A helical minibinder against ribosomal protein uS4

The target is bacterial uS4, a protein of the small ribosomal subunit. Its site combines a helix bearing both hydrophobic and basic side chains, the adjoining loop, and a second helical stretch rich in arginine and lysine.

The target sequence is: MKFSEFALQLREKQKAKRYYGVSEKQFVKYVGEANRAKELTGHALLKFLETRLDNVVYTLGYANSRREARQLVKHNHFLLNGKRANIPSILVNKGDVIQVAESSREMAKIQSAIQAVARRSVPAWLEADHAKFTGTVKDLPNREDVAVAVEENMIVEYYSR

The binder has 63 residues and meets the site with two helices joined by a loop. It starts as: DDEEMDREYREMKKEFEEFEREYKYSLDDDWKIREREDKKEFDGFEARYKREMRANARRRAAR

Predicted starting complex, target first:
């Protein structure tokens, strides 16, 4: 493989990993699952990454960064369908309801995040009700819903060698 | 060729440094693991870049 092709593919893979805050082991697992999916592998990969609970918490506006969202999830500040969920890598499904735990709604970090979300939009596949501290998964994201600027085909190619 | 490789190296280094700035105040053990993975991967990329540049220089010097 030419150095320039290697560099481009590696860069795209690193961009996706850095954006979602996912380890190499987890990323390789998603690539494997995406290869088994019935849709384009790159689209399936991005759907797995986008539907992670930590990413959803950030995207709904309940954390100021994906890193913060991961920490808040690990520390039991969120419910998934009424039950405490502390695993950042849980993949959400259509119809799922995410809630800030009642005991956590006064936290400065969460209040700050809700105030800051006005500077970024919640994508259409999710619905946030910040007054009730909830979010709903209306549908799973299409490729068009995924904001990260990556060429997913290059990522798939990187792992195909 | 060398110019293109140097451009790709500079872009990769820029992206790595941007990630390190975002990462720098994390105390989460999971983020420390990711930083170590990322640096190891960048170091390998840099080593390959240096090897390729040396090989190109030798080809230019050969008769």
């Amino acid at each position: 493989m030419k150095f320039s092709e290697f560099a481009l593919q590696l860069r795209e893979k690193q961009k996706a990993k850095r954006y979602y805050g996912v380890s190499e082991k987890q990323f390789v697992k998603y690539v494997g699952e995406a290869n088994r999916a019935k849709e384009l592998t790159g689209h399936a990969l991005l759907k797995f990454l986008e539907t992670r609970l930590d990413n959803v918490v950030y995207t709904l506006g309940y954390a100021n960064s994906r890193r913060e969202a991961r920490q808040l999830v690990k520390h039991n500040h969120f419910l998934l369908n009424g039950k405490r969920a502390n695993i950042p890598s849980i993949l959400v499904n259509k119809g799922d309801v995410i809630q800030v735990a009642e005991s956590s709604r006064e936290m400065a970090k969460i209040q700050s995040a809700i105030q800051a979300v006005a500077r970024r939009s919640v994508p259409a596949w999710l619905e946030a009700d910040h007054a009730k501290f909830t979010g709903t998964v209306k549908d799973l994201p299409n490729r068009e819903d995924v904001a990260v600027a990556v060429e997913e085909n290059m990522i798939v190619e990187y792992y195909s060698r | 060729d060398d110019e293109e490789m140097d451009r790709e190296y500079r872009e990769m280094k820029k992206e790595f440094e941007e990630f390190e700035r975002e990462y720098k105040y994390s105390l989460d053990d999971d983020w420390k693991i990711r930083e170590r993975e990322d640096k190891k991967e960048f170091d390998g990329f840099e080593a390959r870049y240096k090897r390729e540049m040396r090989a190109n220089a030798r080809r230019r010097a050969a008769r």

All structures and binding changes here are computed, not measured, and reflect a model's assessment of each interface. Each round is compared with the parent sequence, the best design up to that point.

Round 1 makes Phe45Val in the binder's second helix, and the modelled interaction gets much weaker. Phe45 nestles against the target's Phe3, Phe6, Ala7 and Leu10. Valine is also hydrophobic but probably too short to span this patch, and the model cannot place the variant reliably.

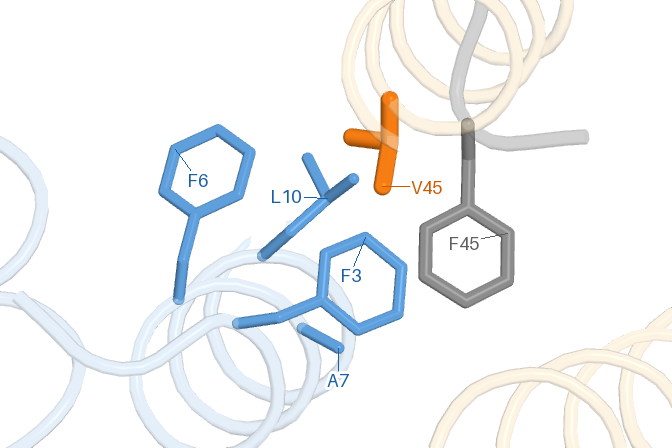
Phe45Val, with the old side chain in gray, the new one in orange, and target residues Phe3, Phe6, Ala7 and Leu10 in blue. Only one of the repeated predictions is pictured each time, with dashes for its possible hydrogen bonds; the text counts only contacts that most of the models share.

Round 2 tests Asp30Ala, which is predicted to be strongly deleterious. Near the start of the second helix, binder Asp30 forms salt bridges with target Arg70 and Lys74. Alanine has no charge to offer either one, which suggests that this ion pairing helps hold the binder in place.

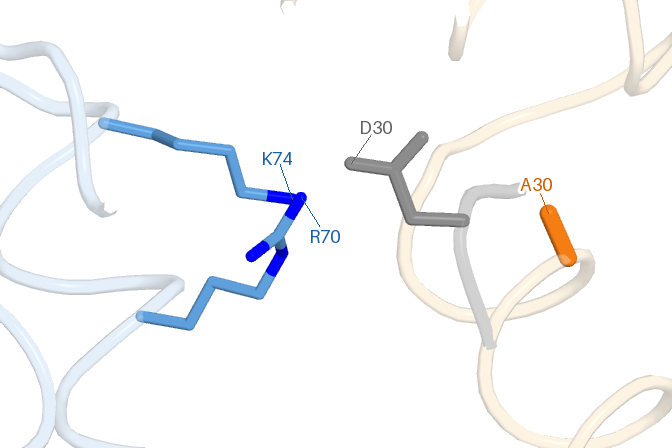
Asp30Ala beside target Arg70 and Lys74.

With Met12Glu in round 3, the design is far less likely to bind, by the model. Met12, on the binder's first helix, lies against target Leu10 and Arg11. Glutamate could in principle pair with the arginine, but burying a carboxylate beside the leucine probably costs more than that would return.

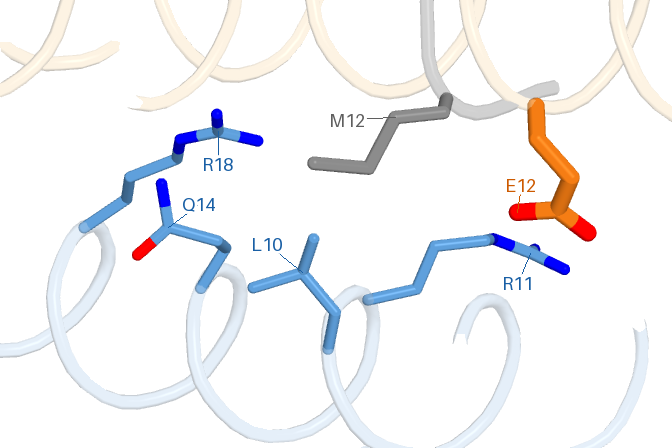
Met12Glu overlaid on the parent pose, with target Leu10, Arg11, Gln14 and Arg18.

Round 4 introduces Glu41Tyr and sharply weakens the modelled interaction. On the second helix, binder Glu41 touches target Leu10, pairs with Lys13, and hydrogen bonds to Gln14 and Tyr158. Tyrosine removes a like charge near target Glu24, but it also gives up the salt bridge and may crowd this polar cluster.

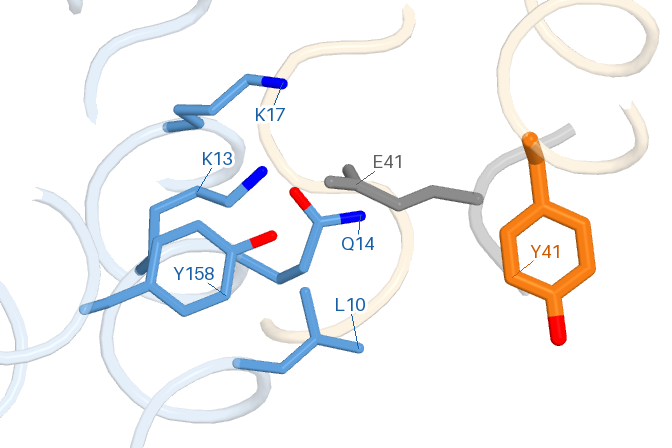
Glu41Tyr overlaid on the parent pose, with target Leu10, Lys13, Gln14, Lys17 and Tyr158.

Glu41Arg, in round 5, is predicted to be highly deleterious. Arginine might complement the target's Glu24, yet it would set a positive charge against target Lys13, the former salt bridge partner. No dependable complex emerges, so that repulsion is an inference.

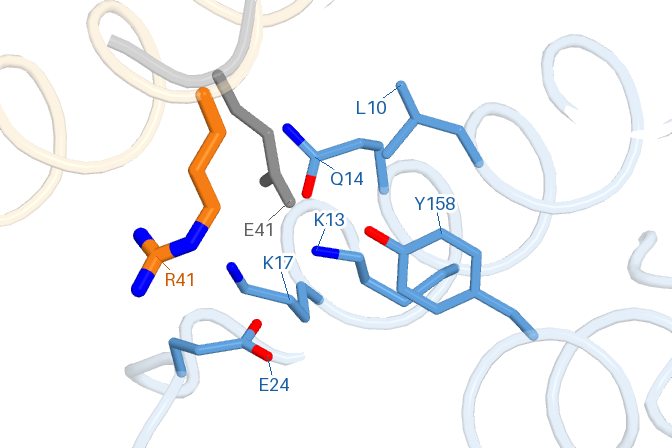
Glu41Arg overlaid on the parent pose, with target Lys13, Gln14, Lys17 and Glu24.

Round 6 makes Glu11Leu on the first helix, and the modelled interaction gets stronger. Both side chains rest against target Arg11, while farther away binder Asp28 gains a hydrogen bond to target Gln71. Leucine may suit the aliphatic stem of the arginine, though the local contacts do not explain the gain. Glu11Leu joins the parent sequence.

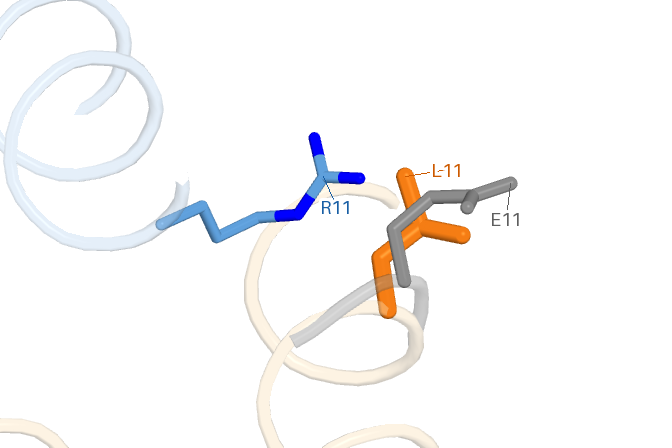
Glu11Leu beside target Arg11.

In round 7, Glu41Lys leaves the design much less likely to bind, by the model. In the current parent sequence, Glu41 pairs with target Lys13 and Lys17 and hydrogen bonds to Gln14. A lysine would face two positive partners, which apparently outweighs any attraction to target Glu24.

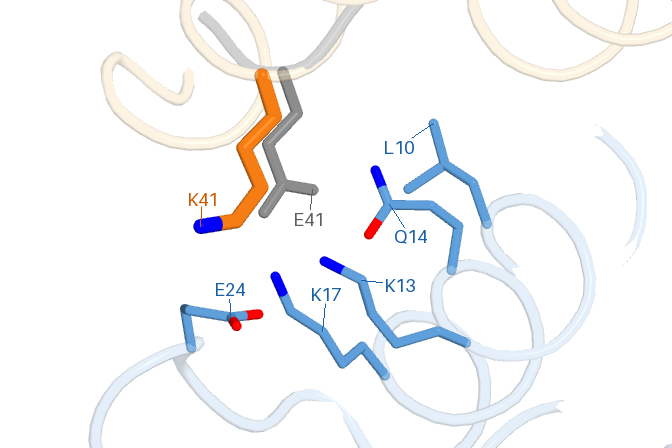
Glu41Lys overlaid on the parent pose, with target Lys13, Gln14, Lys17 and Glu24.

Round 8 combines Glu8Lys+Glu37Asp, and predicted binding falls steeply. Binder Glu8 lies on target Ala7, while binder Glu37 touches Ser23 and hydrogen bonds to the backbone of Glu24 on the target. Lysine adds positive charge near a basic helix, and aspartate may be too short for the backbone bond. Either change could be responsible.

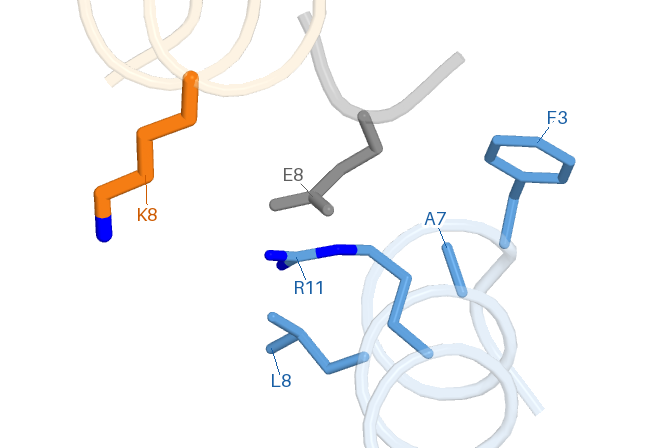
Glu8Lys overlaid on the parent pose, with target Phe3, Ala7, Leu8 and Arg11.

Round 9 combines Trp31Glu+Glu41Asp, and the pair is predicted to be beneficial. On the second helix, binder Trp31 leans on target Gly21 and Arg67; glutamate gives up Gly21 but stays against Arg67 and forms a salt bridge with it. Binder Asp41 keeps the bridge to target Lys13 and fits against Leu10 and Gln14, while losing the Lys17 bridge and the Gln14 hydrogen bond.

Elsewhere, binder Glu15 settles against target Arg11, binder Leu27 meets target Arg67, and binder Asp28 trades packing on target Gln71 for a salt bridge to Arg70. Better charge matching is a plausible cause, but neither substitution can be credited alone. Both are carried forward.

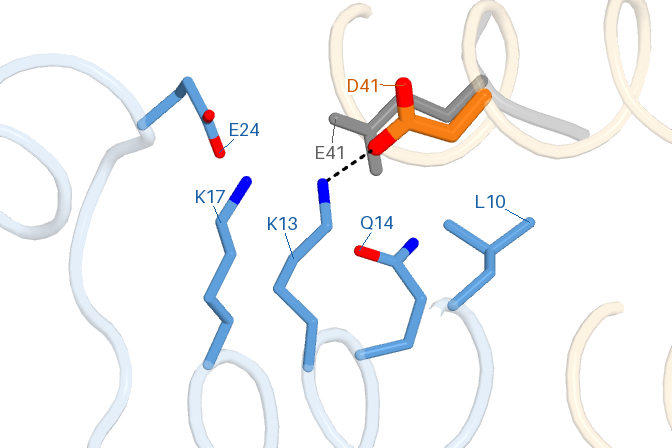
Glu41Asp among target Leu10, Lys13, Gln14, Lys17 and Glu24.

With Phe45Trp in round 10, the modelled interaction becomes far weaker. Binder Phe45 still occupies the patch formed by target Phe3, Phe6, Ala7 and Leu10, whereas the tryptophan variant finds no convincing placement. Since the smaller valine also fares badly, the patch appears to select for size and shape as well as hydrophobicity.

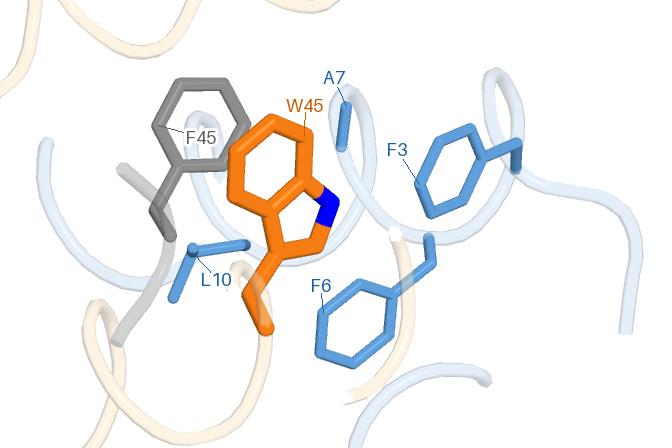
Phe45Trp with target Phe3, Phe6, Ala7 and Leu10.

Round 11 tests Leu11Trp+Met12Arg, predicted to be strongly deleterious. Binder Leu11 contacts target Arg11, and its neighbour Met12 covers target Ala7, Leu10 and Arg11. The new arginine would bring charge to a hydrophobic surface beside another arginine, although the bulk of the tryptophan may also contribute.

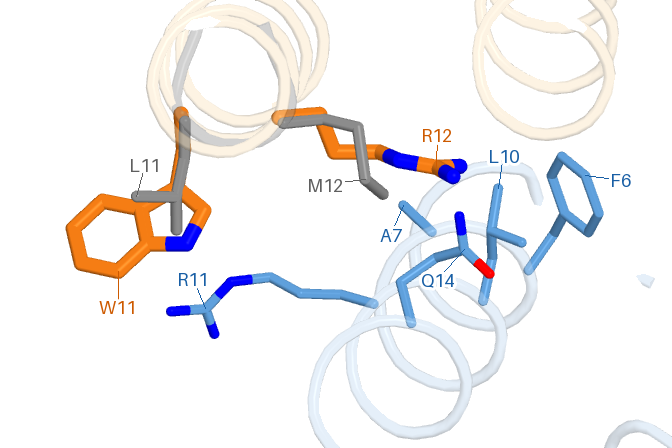
Leu11Trp+Met12Arg overlaid on the parent pose, with target Phe6, Ala7, Leu10, Arg11 and Gln14.

The variant in round 12, Met12Asn+Leu27Glu, is far less likely to bind, by the model. Two hydrophobic binder residues turn polar: Met12, against target Ala7, Leu10 and Arg11, and Leu27 in the loop, against target Arg67 and Gln71. Lost packing at position 12 would fit the glutamate and arginine results there, but its share cannot be separated.

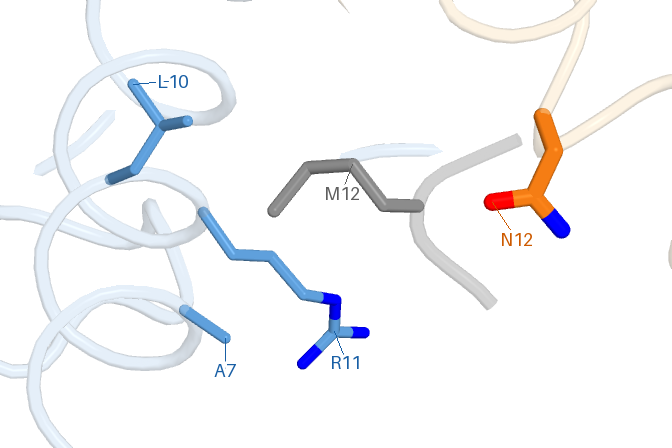
Met12Asn overlaid on the parent pose, with target Ala7, Leu10 and Arg11.

Round 13 alters the binder's loop with Ser26Ile+Asp28Gln, and the modelled interaction weakens greatly. Position 26 only grazes target Arg67 with either side chain. Binder Asp28 pairs with target Arg70 and Lys74 and hydrogen bonds to Gln71, whereas glutamine merely rests on Gln71. Binder Glu22, Tyr23 and Leu27 also lose contacts with target Arg67. The missing charge is the likelier cause, though isoleucine could disturb the loop.

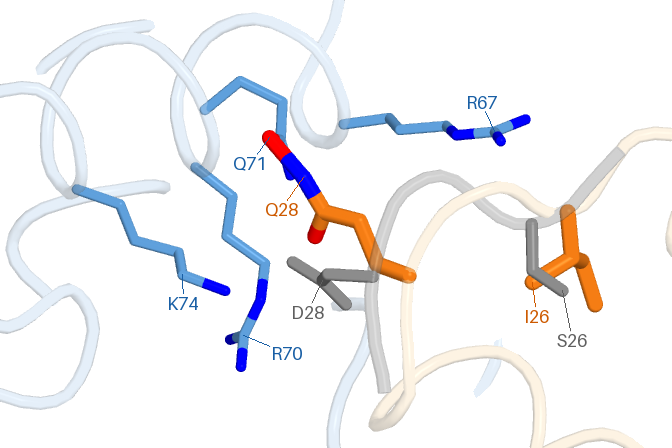
Ser26Ile+Asp28Gln with target Arg67, Arg70, Gln71 and Lys74.

Glu31Ile, in round 14, is predicted to be severely deleterious. Isoleucine cannot keep the salt bridge from binder Glu31 to target Arg67. Charge may not be the whole story, since earlier parent sequences carry tryptophan here. A broad ring can lie against an arginine, and isoleucine may supply neither that surface nor an ion pair.

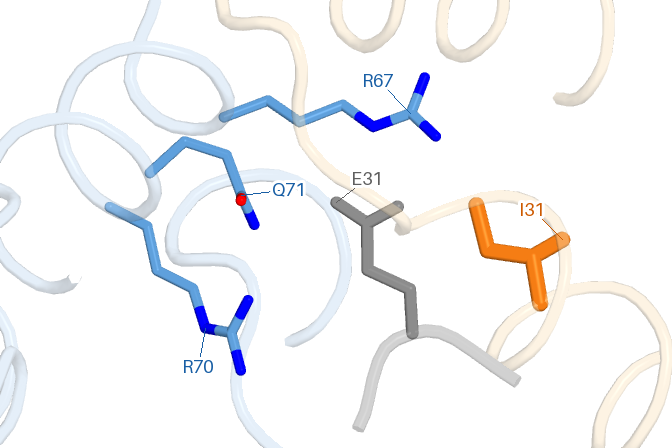
Glu31Ile overlaid on the parent pose, with target Arg67, Arg70 and Gln71.

Round 15 makes Glu31Gln+Tyr49Gln, leaving the design much less likely to bind, by the model. Glutamine at position 31 preserves the shape of glutamate without its charge for target Arg67. Farther along the second helix, position 49 loses the ring that lies on target Phe3. Both losses may matter.

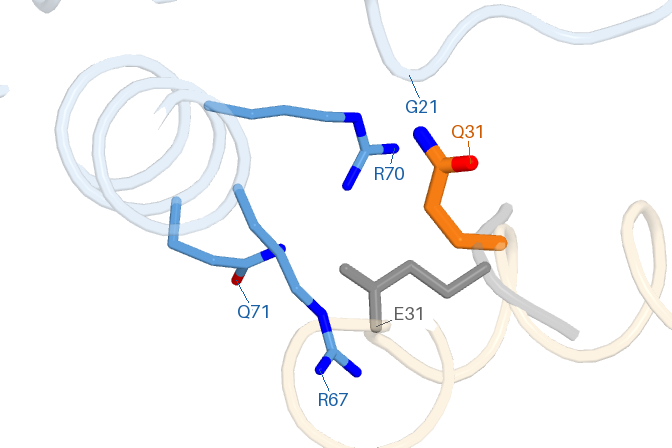
Glu31Gln overlaid on the parent pose, with target Gly21, Arg67, Arg70 and Gln71.

In round 16, Tyr23Ala+Glu37Tyr gives a far weaker modelled interaction. At the end of the binder's first helix, Tyr23 presses on target Arg67, which alanine scarcely reaches. Binder Tyr37 lies along target Ser23, Glu24 and Lys25, but lacks glutamate's salt bridge to Lys17 and its bond to the Glu24 backbone. Binder Asp38 picks up target Lys17, while binder Leu27 and Asp28 lose target Arg67 and Arg70, respectively. The new contacts apparently do not repay these combined losses.

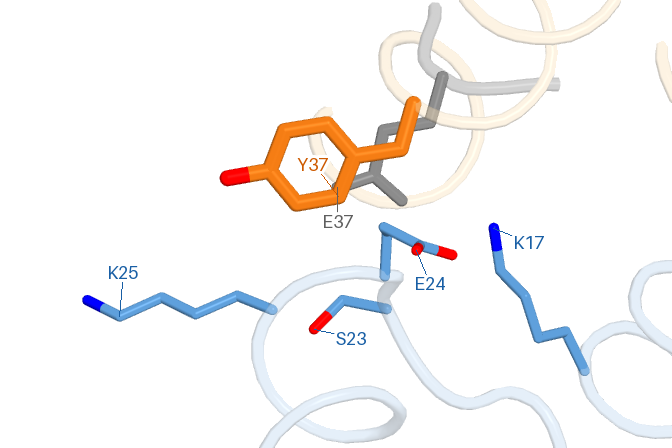
Glu37Tyr with target Lys17, Ser23, Glu24 and Lys25.

Round 17 tests Glu8Leu, and the design is more likely to bind, by the model. In the parent sequence, Glu8 on the first helix touches only target Ala7. Leucine extends this contact to the target's Ser4 and Leu8, probably because a nonpolar side chain covers this uncharged surface better. The substitution is kept.

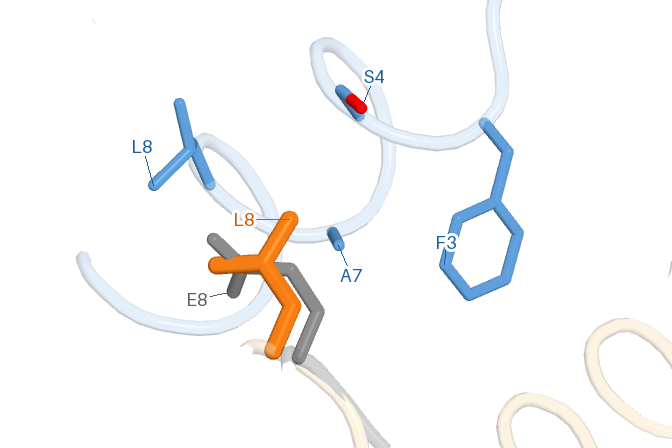
Binder Glu8Leu with target Phe3, Ser4, Ala7 and Leu8.

Round 18 combines Asp30Ala+Glu52Phe, predicted to be strongly deleterious. Binder Asp30 now lies against target Arg70 and forms a salt bridge with it, while binder Glu52 only brushes target Phe3. Asp30Ala alone causes a large predicted loss in round 2 and may suffice here, so the effect of the phenylalanine remains unknown.

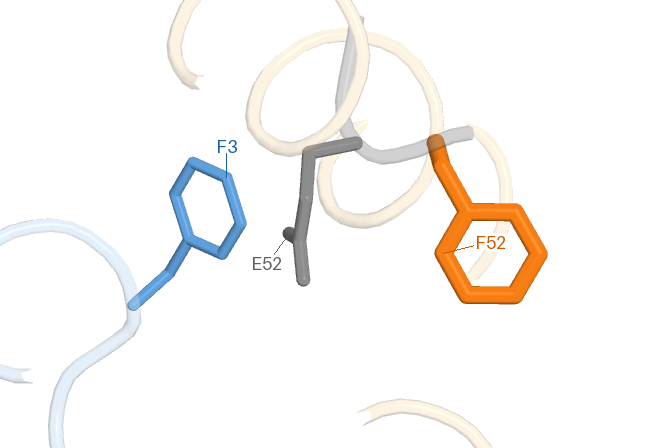
Glu52Phe near target Phe3.

The best design overall carries Glu8Leu+Glu11Leu+Trp31Glu+Glu41Asp. By the model it is far more likely to bind than the starting design, and its interface is predicted with confidence.

Its sequence is: DDEEMDRLYRLMKKEFEEFEREYKYSLDDDEKIREREDKKDFDGFEARYKREMRANARRRAAR

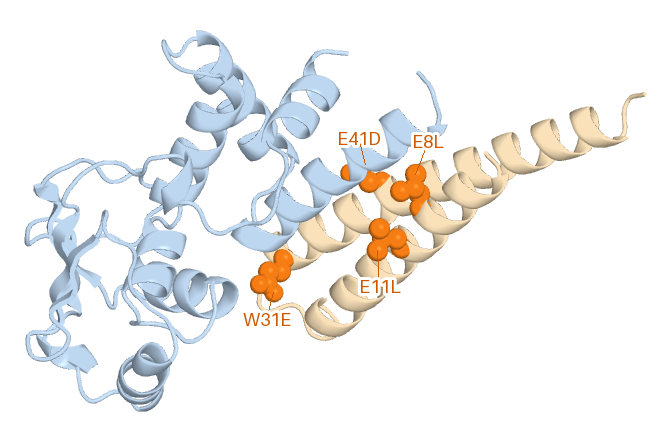
The whole final complex, with the target in pale blue, the binder in pale orange, and the side chains that differ from the start as orange spheres.

Against this target, the predictions favor hydrophobic cover for the start of its first helix. Binder Phe45 fits the patch of target Phe3, Phe6, Ala7 and Leu10, with binder Met5, Arg48 and Tyr49 also gathered around target Phe3. On the binder's first helix, methionine suits position 12, and leucine is preferred to glutamate at positions 8 and 11.

Across the basic remainder of the site, they favor acidic side chains. Binder Asp28, Asp30 and Glu31 engage the target's cluster of Arg67, Arg70 and Lys74, supported by packing from binder Tyr23 and Leu27. Aspartate or glutamate at binder position 41 pairs with target Lys13. Binder Glu15, Glu37 and Asp38 meet target Arg11, Lys17 and Arg18, respectively, although no single substitution tests these pairs.

The predictions disfavor shrinking or enlarging binder Phe45, placing a charged or polar residue at position 12, putting a basic or aromatic residue at position 41, and neutralizing the acids in and beside the binder's loop.